The target is a cupin type-2 domain-containing protein from leotiomyceta, possibly a single domain of it.

Target sequence: MEIPTDQPTEVVVLPANYTSVNPPESFSDSRRGELTWHTLFSTPSTPTSDMSAGIAVCPPRTGRLHQHRHAQAEIYYILEGRGTVAVNGVEHPVEKGCAMFIPGDADHAVINDSEDELKWLYVFPTGAFTDVHYMFSHEAEKAS

Starting nanobody, numbered sequentially along the chain: EVQLVESGGGLVQAGGSLRLSCVASGITIDTAIMAWYRQPPGNERDWVATIYRKQTMYADSVKGRFTVSRDNAKNTLYLQMNSLEPEDTATYYCWDYLRNIWGQGTLVTVSS

In silico complex, binder last:
Amino acid sequence: MEIPTDQPTEVVVLPANYTSVNPPESFSDSRRGELTWHTLFSTPSTPTSDMSAGIAVCPPRTGRLHQHRHAQAEIYYILEGRGTVAVNGVEHPVEKGCAMFIPGDADHAVINDSEDELKWLYVFPTGAFTDVHYMFSHEAEKAS
Amino acid sequence: EVQLVESGGGLVQAGGSLRLSCVASGITIDTAIMAWYRQPPGNERDWVATIYRKQTMYADSVKGRFTVSRDNAKNTLYLQMNSLEPEDTATYYCWDYLRNIWGQGTLVTVSS
Repeated sequence: MEIPTDQPTEVVVLPANYTSVNPPESFSDSRRGELTWHTLFSTPSTPTSDMSAGIAVCPPRTGRLHQHRHAQAEIYYILEGRGTVAVNGVEHPVEKGCAMFIPGDADHAVINDSEDELKWLYVFPTGAFTDVHYMFSHEAEKAS
Repeated sequence: EVQLVESGGGLVQAGGSLRLSCVASGITIDTAIMAWYRQPPGNERDWVATIYRKQTMYADSVKGRFTVSRDNAKNTLYLQMNSLEPEDTATYYCWDYLRNIWGQGTLVTVSS
């Protein structure tokens, strides 16, 4: 893993308009979902460590992050809208202001059937997103 | 319009030094998150260093030999490269993280 050995000693601040002036990222494979996101912090792109974070957006009615898992636990905080987060097959309705802790290795998915965007902050307990190895359920079935 | 223009590359003997420059226009580098990447011949771009304000980070392969810095008055990012090795041969790019903008690159060749 190509990551720095020194720990950051200063705060990193992104400007308030960061997500509005930059194009979002997306999956090329629609079987992973229909959503976009912006990476906020990830080593080494930002001079940060220990945690990584981003903001995801599921569009109205069609927005999906399909079922997947990874070793790391994850926090979601809902910034806008309402929707459903399924964890290990159990559906949890969410809305603006909800916070979720999703255990490591738990299957989870996000569903937006509402009329509005569903937007959330996600946080991982590892400094680089390249450490997070997503296993989507359709990919795991194929691999087994 | 944001532009990044690298310069300072060239041919140098192993053990030598070079300083690369990246002149920015259309942004103020003082508050930008800036990075140096390098692309060895026939390979992918590799991260070299990142700077934000006073915070710097370096790839293990260059730590102790390379120093990233900036001059806010000249709106210029620098990479000071010391104790150069043939493995440092690459095209070096500067990058503006916030706008995902790259310079054109400057070639560094380190001969043995």

All structures and binding outcomes here are computed predictions, and none comes from an assay.

## Candidate 1

With Tyr52Arg + Tyr97Leu + Arg99Lys in place, the binder is predicted to underperform the starting design, which remains the template. In the template, Tyr52 in CDR2 lies against target Val12 and Pro47, while Tyr97 in CDR3 hydrogen-bonds to target Tyr18 and the backbone of Thr39 and Leu40. The candidate has no reliable pose. Losing these rings is a plausible cause, but no edit is isolated.

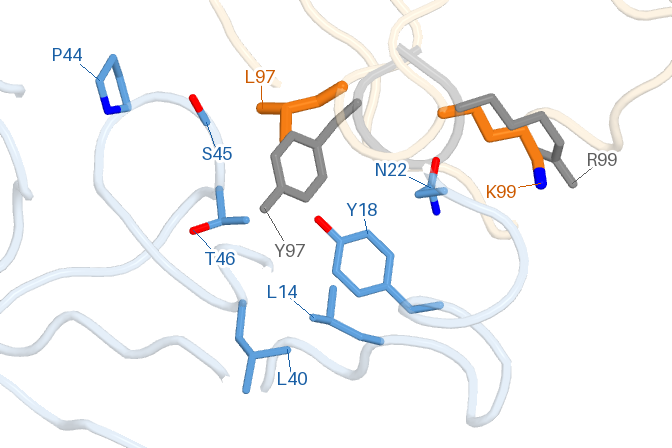
Tyr97Leu and Arg99Lys laid onto the template's pose near target Tyr18, Asn22 and Ser45, with old side chains gray, new ones orange and target residues blue. Dashes in these pictures mark polar contacts in a single prediction; some don't hold up in repeat predictions, and the text doesn't count them.

## Candidate 2

The Met57Leu variant and the template are predicted to bind about equally, so the template stays. Met57 in CDR2 touches target Pro4 and Pro47. Leucine keeps only Pro47, suggesting that the Pro4 contact adds little.

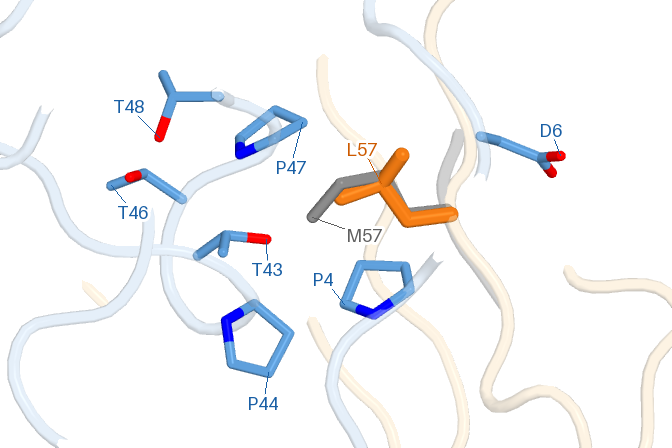
Met57Leu near target Pro4, Thr43 and Pro47.

## Candidate 3

For Arg99Lys alone, predicted binding holds steady, and the edit is not kept. In CDR3, arginine grazes target Asn22, and lysine only brushes Val21 and Asn22. This neutral result points toward the tyrosine replacements as the trouble in candidate 1.

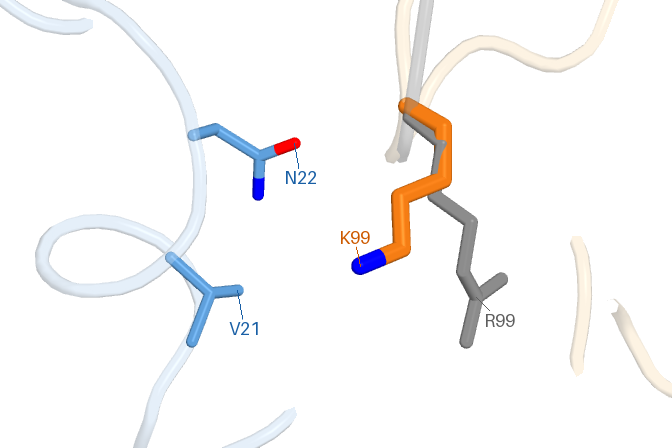
Arg99Lys beside target Val21 and Asn22.

## Candidate 4

With Ile33Val, the binder falls behind the template in the prediction, and Ile33 stays. This CDR1 residue rests on target Thr46. Valine is just one carbon smaller, yet the model cannot place the variant with confidence, so the local fit may be delicate.

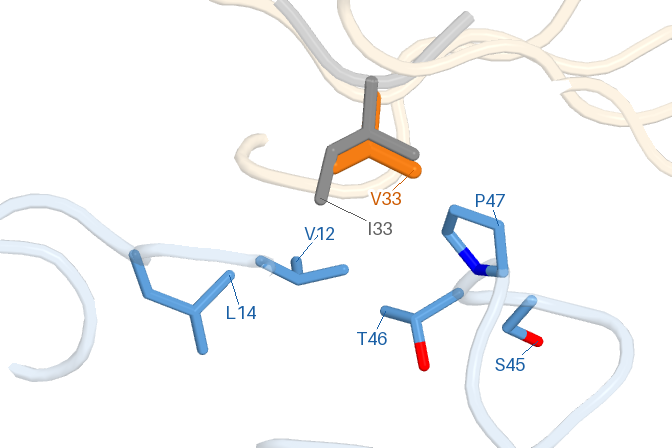
Ile33Val near target Leu14, Thr46 and Pro47.

## Candidate 5

Set against the template, the Tyr97Phe variant is predicted to bind tighter, and it becomes the new template. Removing the hydroxyl gives up the hydrogen bonds to target Tyr18, Thr39 and Leu40. The ring still meets Tyr18, Ser45 and Thr46 and now reaches Leu14, while the residue's backbone bonds to Asn22. Binder Leu98 and Arg99 also settle against target Val21.

A buried hydroxyl must repay the cost of shedding water, and here the added nonpolar packing appears to be worth more than its hydrogen bonds.

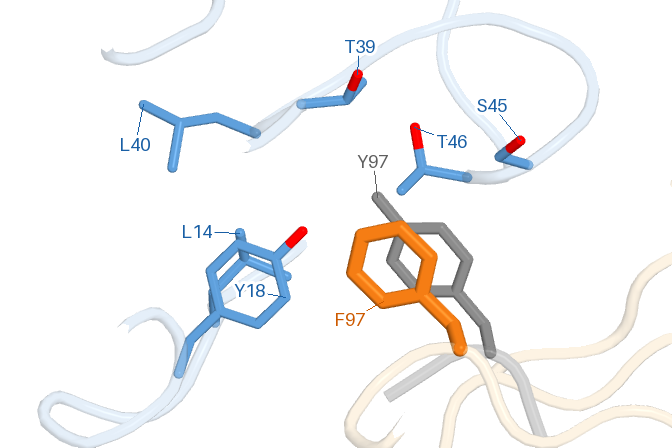
Tyr97Phe among target Leu14, Tyr18, Thr39, Leu40, Ser45 and Thr46.

## Candidate 6

The takeaway for Thr50Glu is that predicted binding deteriorates sharply, so the edit is dropped. Thr50 in CDR2 hydrogen-bonds to the backbone of target Pro44 and sits against Pro47. The variant yields no dependable pose. Glutamate is longer, charged and unable to donate that bond, which probably suits this proline-rich loop poorly.

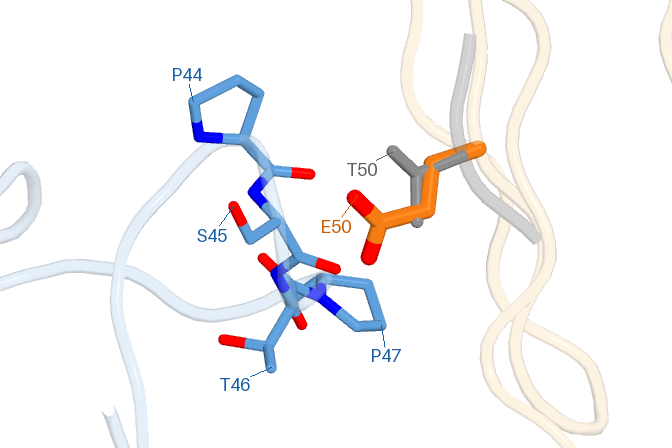
Thr50Glu laid onto the template's pose beside target Pro44 to Pro47.

## Candidate 7

With Tyr52Trp in place, the binder is expected to fall far short of the template, which stands. Tyrosine fits against target Val12 and Pro47 and, in the starting design, bonds to the Val13 backbone. With tryptophan the pose is uncertain. Aromatic character is evidently not enough, and tyrosine's shape or hydroxyl may matter.

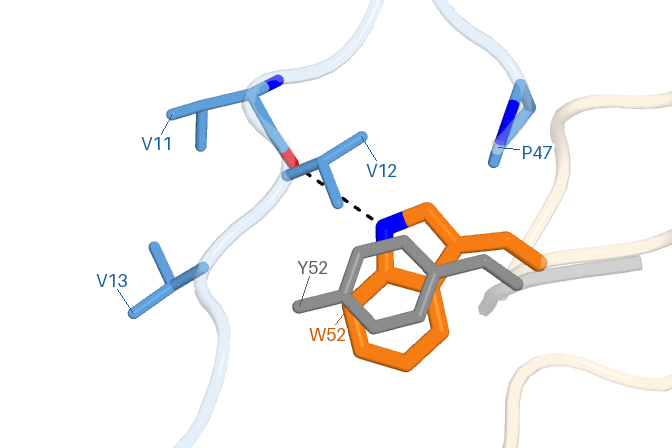
Tyr52Trp near target Val12, Val13 and Pro47.

## Candidate 8

The Arg53Trp + Phe97Trp + Asn100Arg variant is predicted to bind much more weakly than the template and is discarded. In the template, Arg53 has no lasting target contact, Phe97 nestles by target Leu14 and Tyr18, and Asn100 touches target Pro23. No trustworthy pose emerges. Crowding at binder position 97 is possible, but the edits cannot be separated.

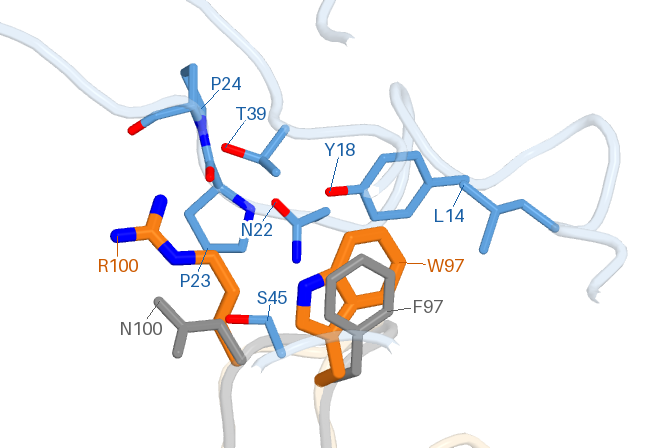
Phe97Trp and Asn100Arg laid onto the template's pose near target Leu14, Tyr18 and Pro23.

## Candidate 9

For Thr28Asp + Thr56Ile + Arg99Asn, modelled binding holds roughly steady, and the template is unchanged. Binder positions 28 and 56 have no stable target contact before or after. Asn99 gives up arginine's packing on target Val21 and just skims Asn22. Binder Phe97 loses target Leu14 and its bond to Asn22, and binder Lys63 stops packing against target Asp6. The contacts do not explain why these losses cost so little.

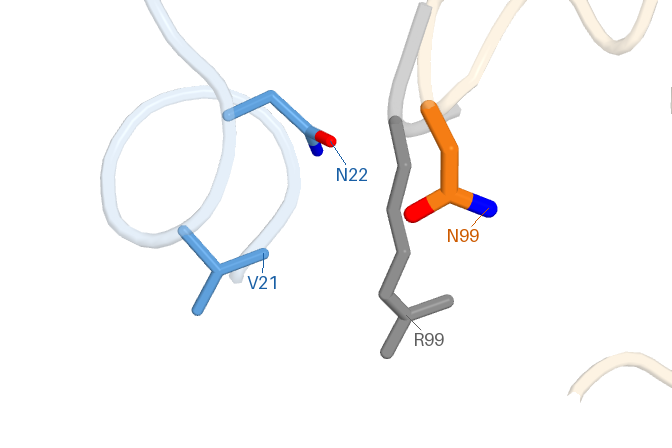
Arg99Asn beside target Val21 and Asn22.

## Candidate 10

With Phe97Leu, the binder is predicted to trail the template by a wide margin, so Phe97 stays. Its ring spans target Leu14, Tyr18, Ser45 and Thr46, whereas the leucine variant has no credible pose. Hydrophobicity alone seems insufficient, perhaps because a branched side chain cannot reproduce the ring's flat contact surface.

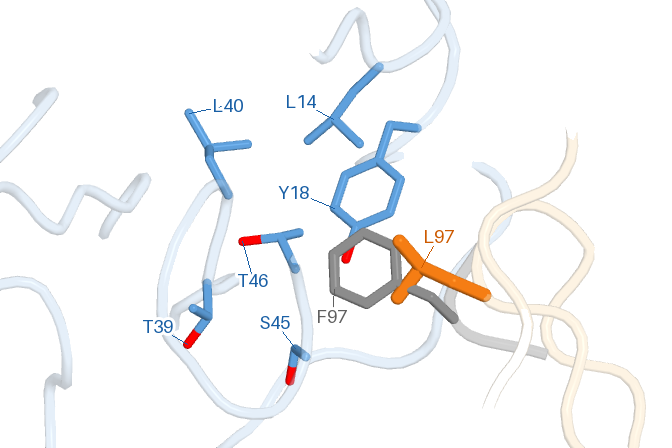
Phe97Leu among target Leu14, Tyr18, Ser45 and Thr46.

## Candidate 11

Compared with the template, the Arg99Tyr variant binds tighter in the prediction and takes its place. Both side chains lie against target Val21, so the partner is unchanged. A broad, uncharged ring plausibly covers valine better than a flexible, charged chain does.

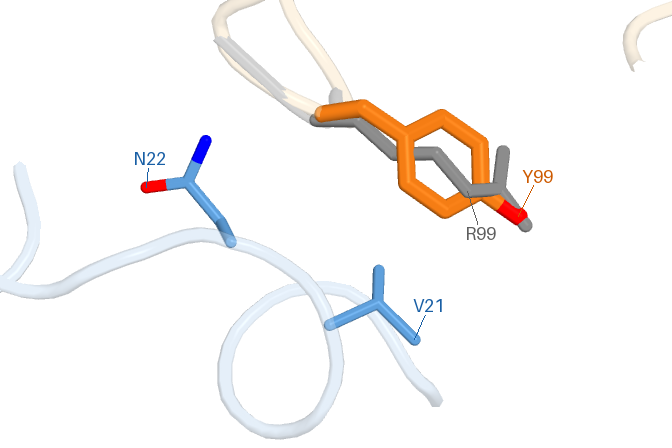
Arg99Tyr beside target Val21 and Asn22.

## Candidate 12

For Thr50Ile + Thr56Ala + Tyr99His, predicted binding deteriorates severely, and none of the edits is kept. Isoleucine cannot make Thr50's hydrogen bond to target Pro44, and histidine offers target Val21 a smaller, more polar ring. Thr56 only grazed target Thr5. With the pose unresolved, the loss cannot be assigned to one edit.

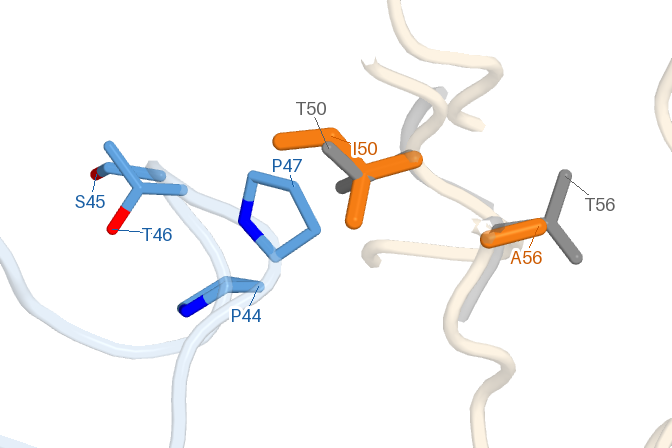
Thr50Ile and Thr56Ala, with target Pro44 to Pro47.

## Candidate 13

With Ile33Tyr + Tyr52Gly + Leu98Glu in place, the binder is expected to underperform the template badly and is set aside. The edits add bulk by target Thr46 and Pro47, strip the ring from target Val12, and put a charge where Leu98 meets target Pro15, Tyr18 and Val21. Any of these could explain why no convincing pose is found.

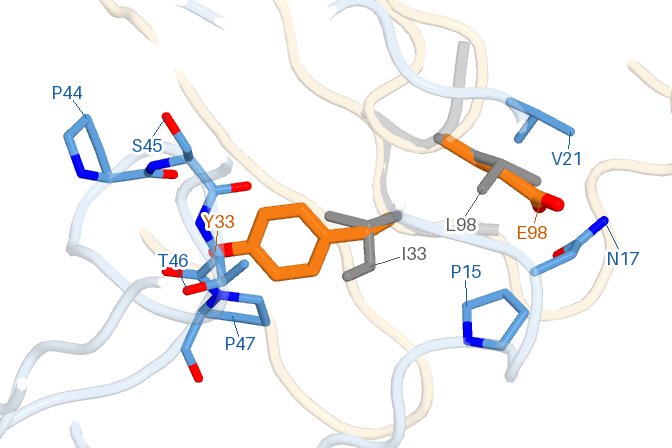
Ile33Tyr and Leu98Glu laid onto the template's pose near target Pro15, Val21, Thr46 and Pro47.

## Candidate 14

Against the template, the Tyr99Asn variant is predicted to bind far more weakly, so Tyr99 stays. Asparagine leaves target Val21 and scarcely reaches Asn22. Binder Leu98 also loses Val21, and Phe97 loses target Leu14 and its bond to Asn22. A new backbone bond from binder Tyr58 to target Asp6 does not compensate.

Candidate 9 showed similar losses at Phe97, suggesting that position 99 helps seat its CDR3 neighbors. There, however, asparagine came with other edits and was judged against arginine, a lower bar.

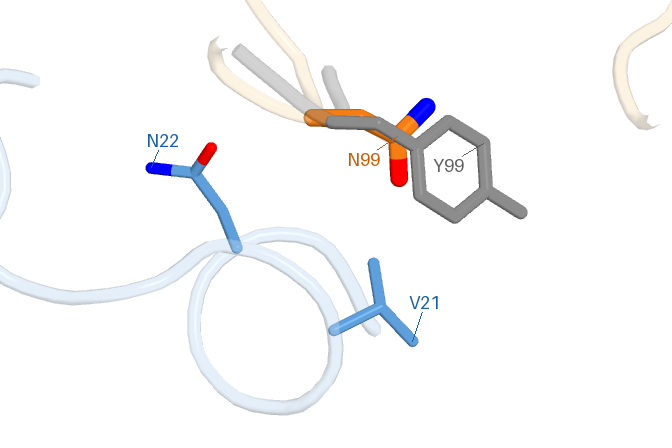
Tyr99Asn beside target Val21 and Asn22.

## Candidate 15

The takeaway for Thr28Asp + Ile33Pro + Asn100Asp is that predicted binding improves, and all three edits enter the template. Asp28 makes no stable contact, Pro33 keeps isoleucine's packing on target Thr46 and Pro47, and Asp100 rests on target Pro23, which asparagine only brushed. Binder Thr31 gains target Pro15, and Thr50 gains Thr46.

Proline may stiffen CDR1 in a useful shape, though no edit can take sole credit. Its presence here suggests that Ile33Val's loss was not simply a matter of size.

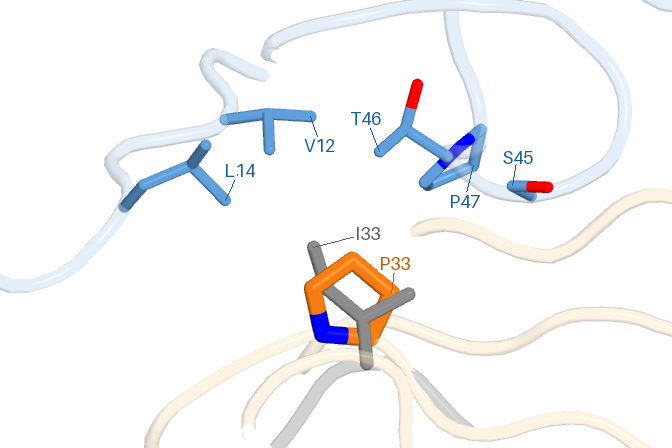
Ile33Pro near target Leu14, Thr46 and Pro47.

## Candidate 16

With Met57Val + Tyr58Arg + Phe97Asn, the binder is predicted to roughly match the template, which is retained. Val57 keeps target Pro47 but loses Thr43. Where Tyr58 had no steady partner, arginine forms a salt bridge with target Asp6 and hydrogen-bonds to Thr5. Asn97 gives up packing on target Leu14, Ser45 and Thr46, but bonds to Tyr18 and the Ser45 backbone. Binder Pro33 picks up Leu14.

These gains may offset the missing ring, so position 97 can be polar, at least in this combination.

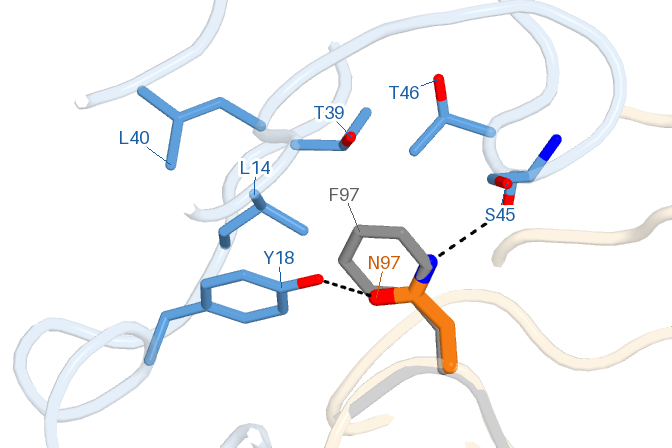
Phe97Asn among target Leu14, Tyr18, Ser45 and Thr46.

## What the predictions favor

The best design is candidate 15, carrying Thr28Asp + Ile33Pro + Tyr97Phe + Arg99Tyr + Asn100Asp. It has a confidently modelled interface and is predicted to bind far better than the start.

Final sequence: EVQLVESGGGLVQAGGSLRLSCVASGIDIDTAPMAWYRQPPGNERDWVATIYRKQTMYADSVKGRFTVSRDNAKNTLYLQMNSLEPEDTATYYCWDFLYDIWGQGTLVTVSS

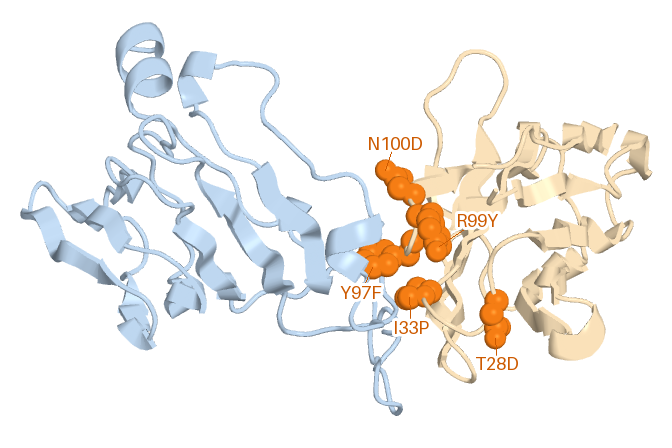
The final complex, with the target pale blue, the binder pale orange and side chains that differ from the start as orange spheres.

In CDR3, the predictions favor nonpolar packing: Phe97 against target Leu14 and Tyr18, Leu98 across Pro15, Tyr18 and Val21, and Tyr99 over Val21. The backbone of binder residues 97 and 98 hydrogen-bonds to target Asn22.

The target's Pro44 to Pro47 loop appears to need a close fit, supplied by a compact Pro33, the small hydrogen-bond donor Thr50, and Tyr52, which also reaches target Val12 and Val13. Binder Trp47, Gln55, Trp95 and the Lys63 salt bridge to target Asp6 contribute contacts but are untested. Position 57 tolerates leucine, and Arg58 merits a test on its own.

The predictions argue against valine at binder position 33, glutamate at 50, tryptophan at 52, leucine at 97, and trading the ring at 99 for asparagine.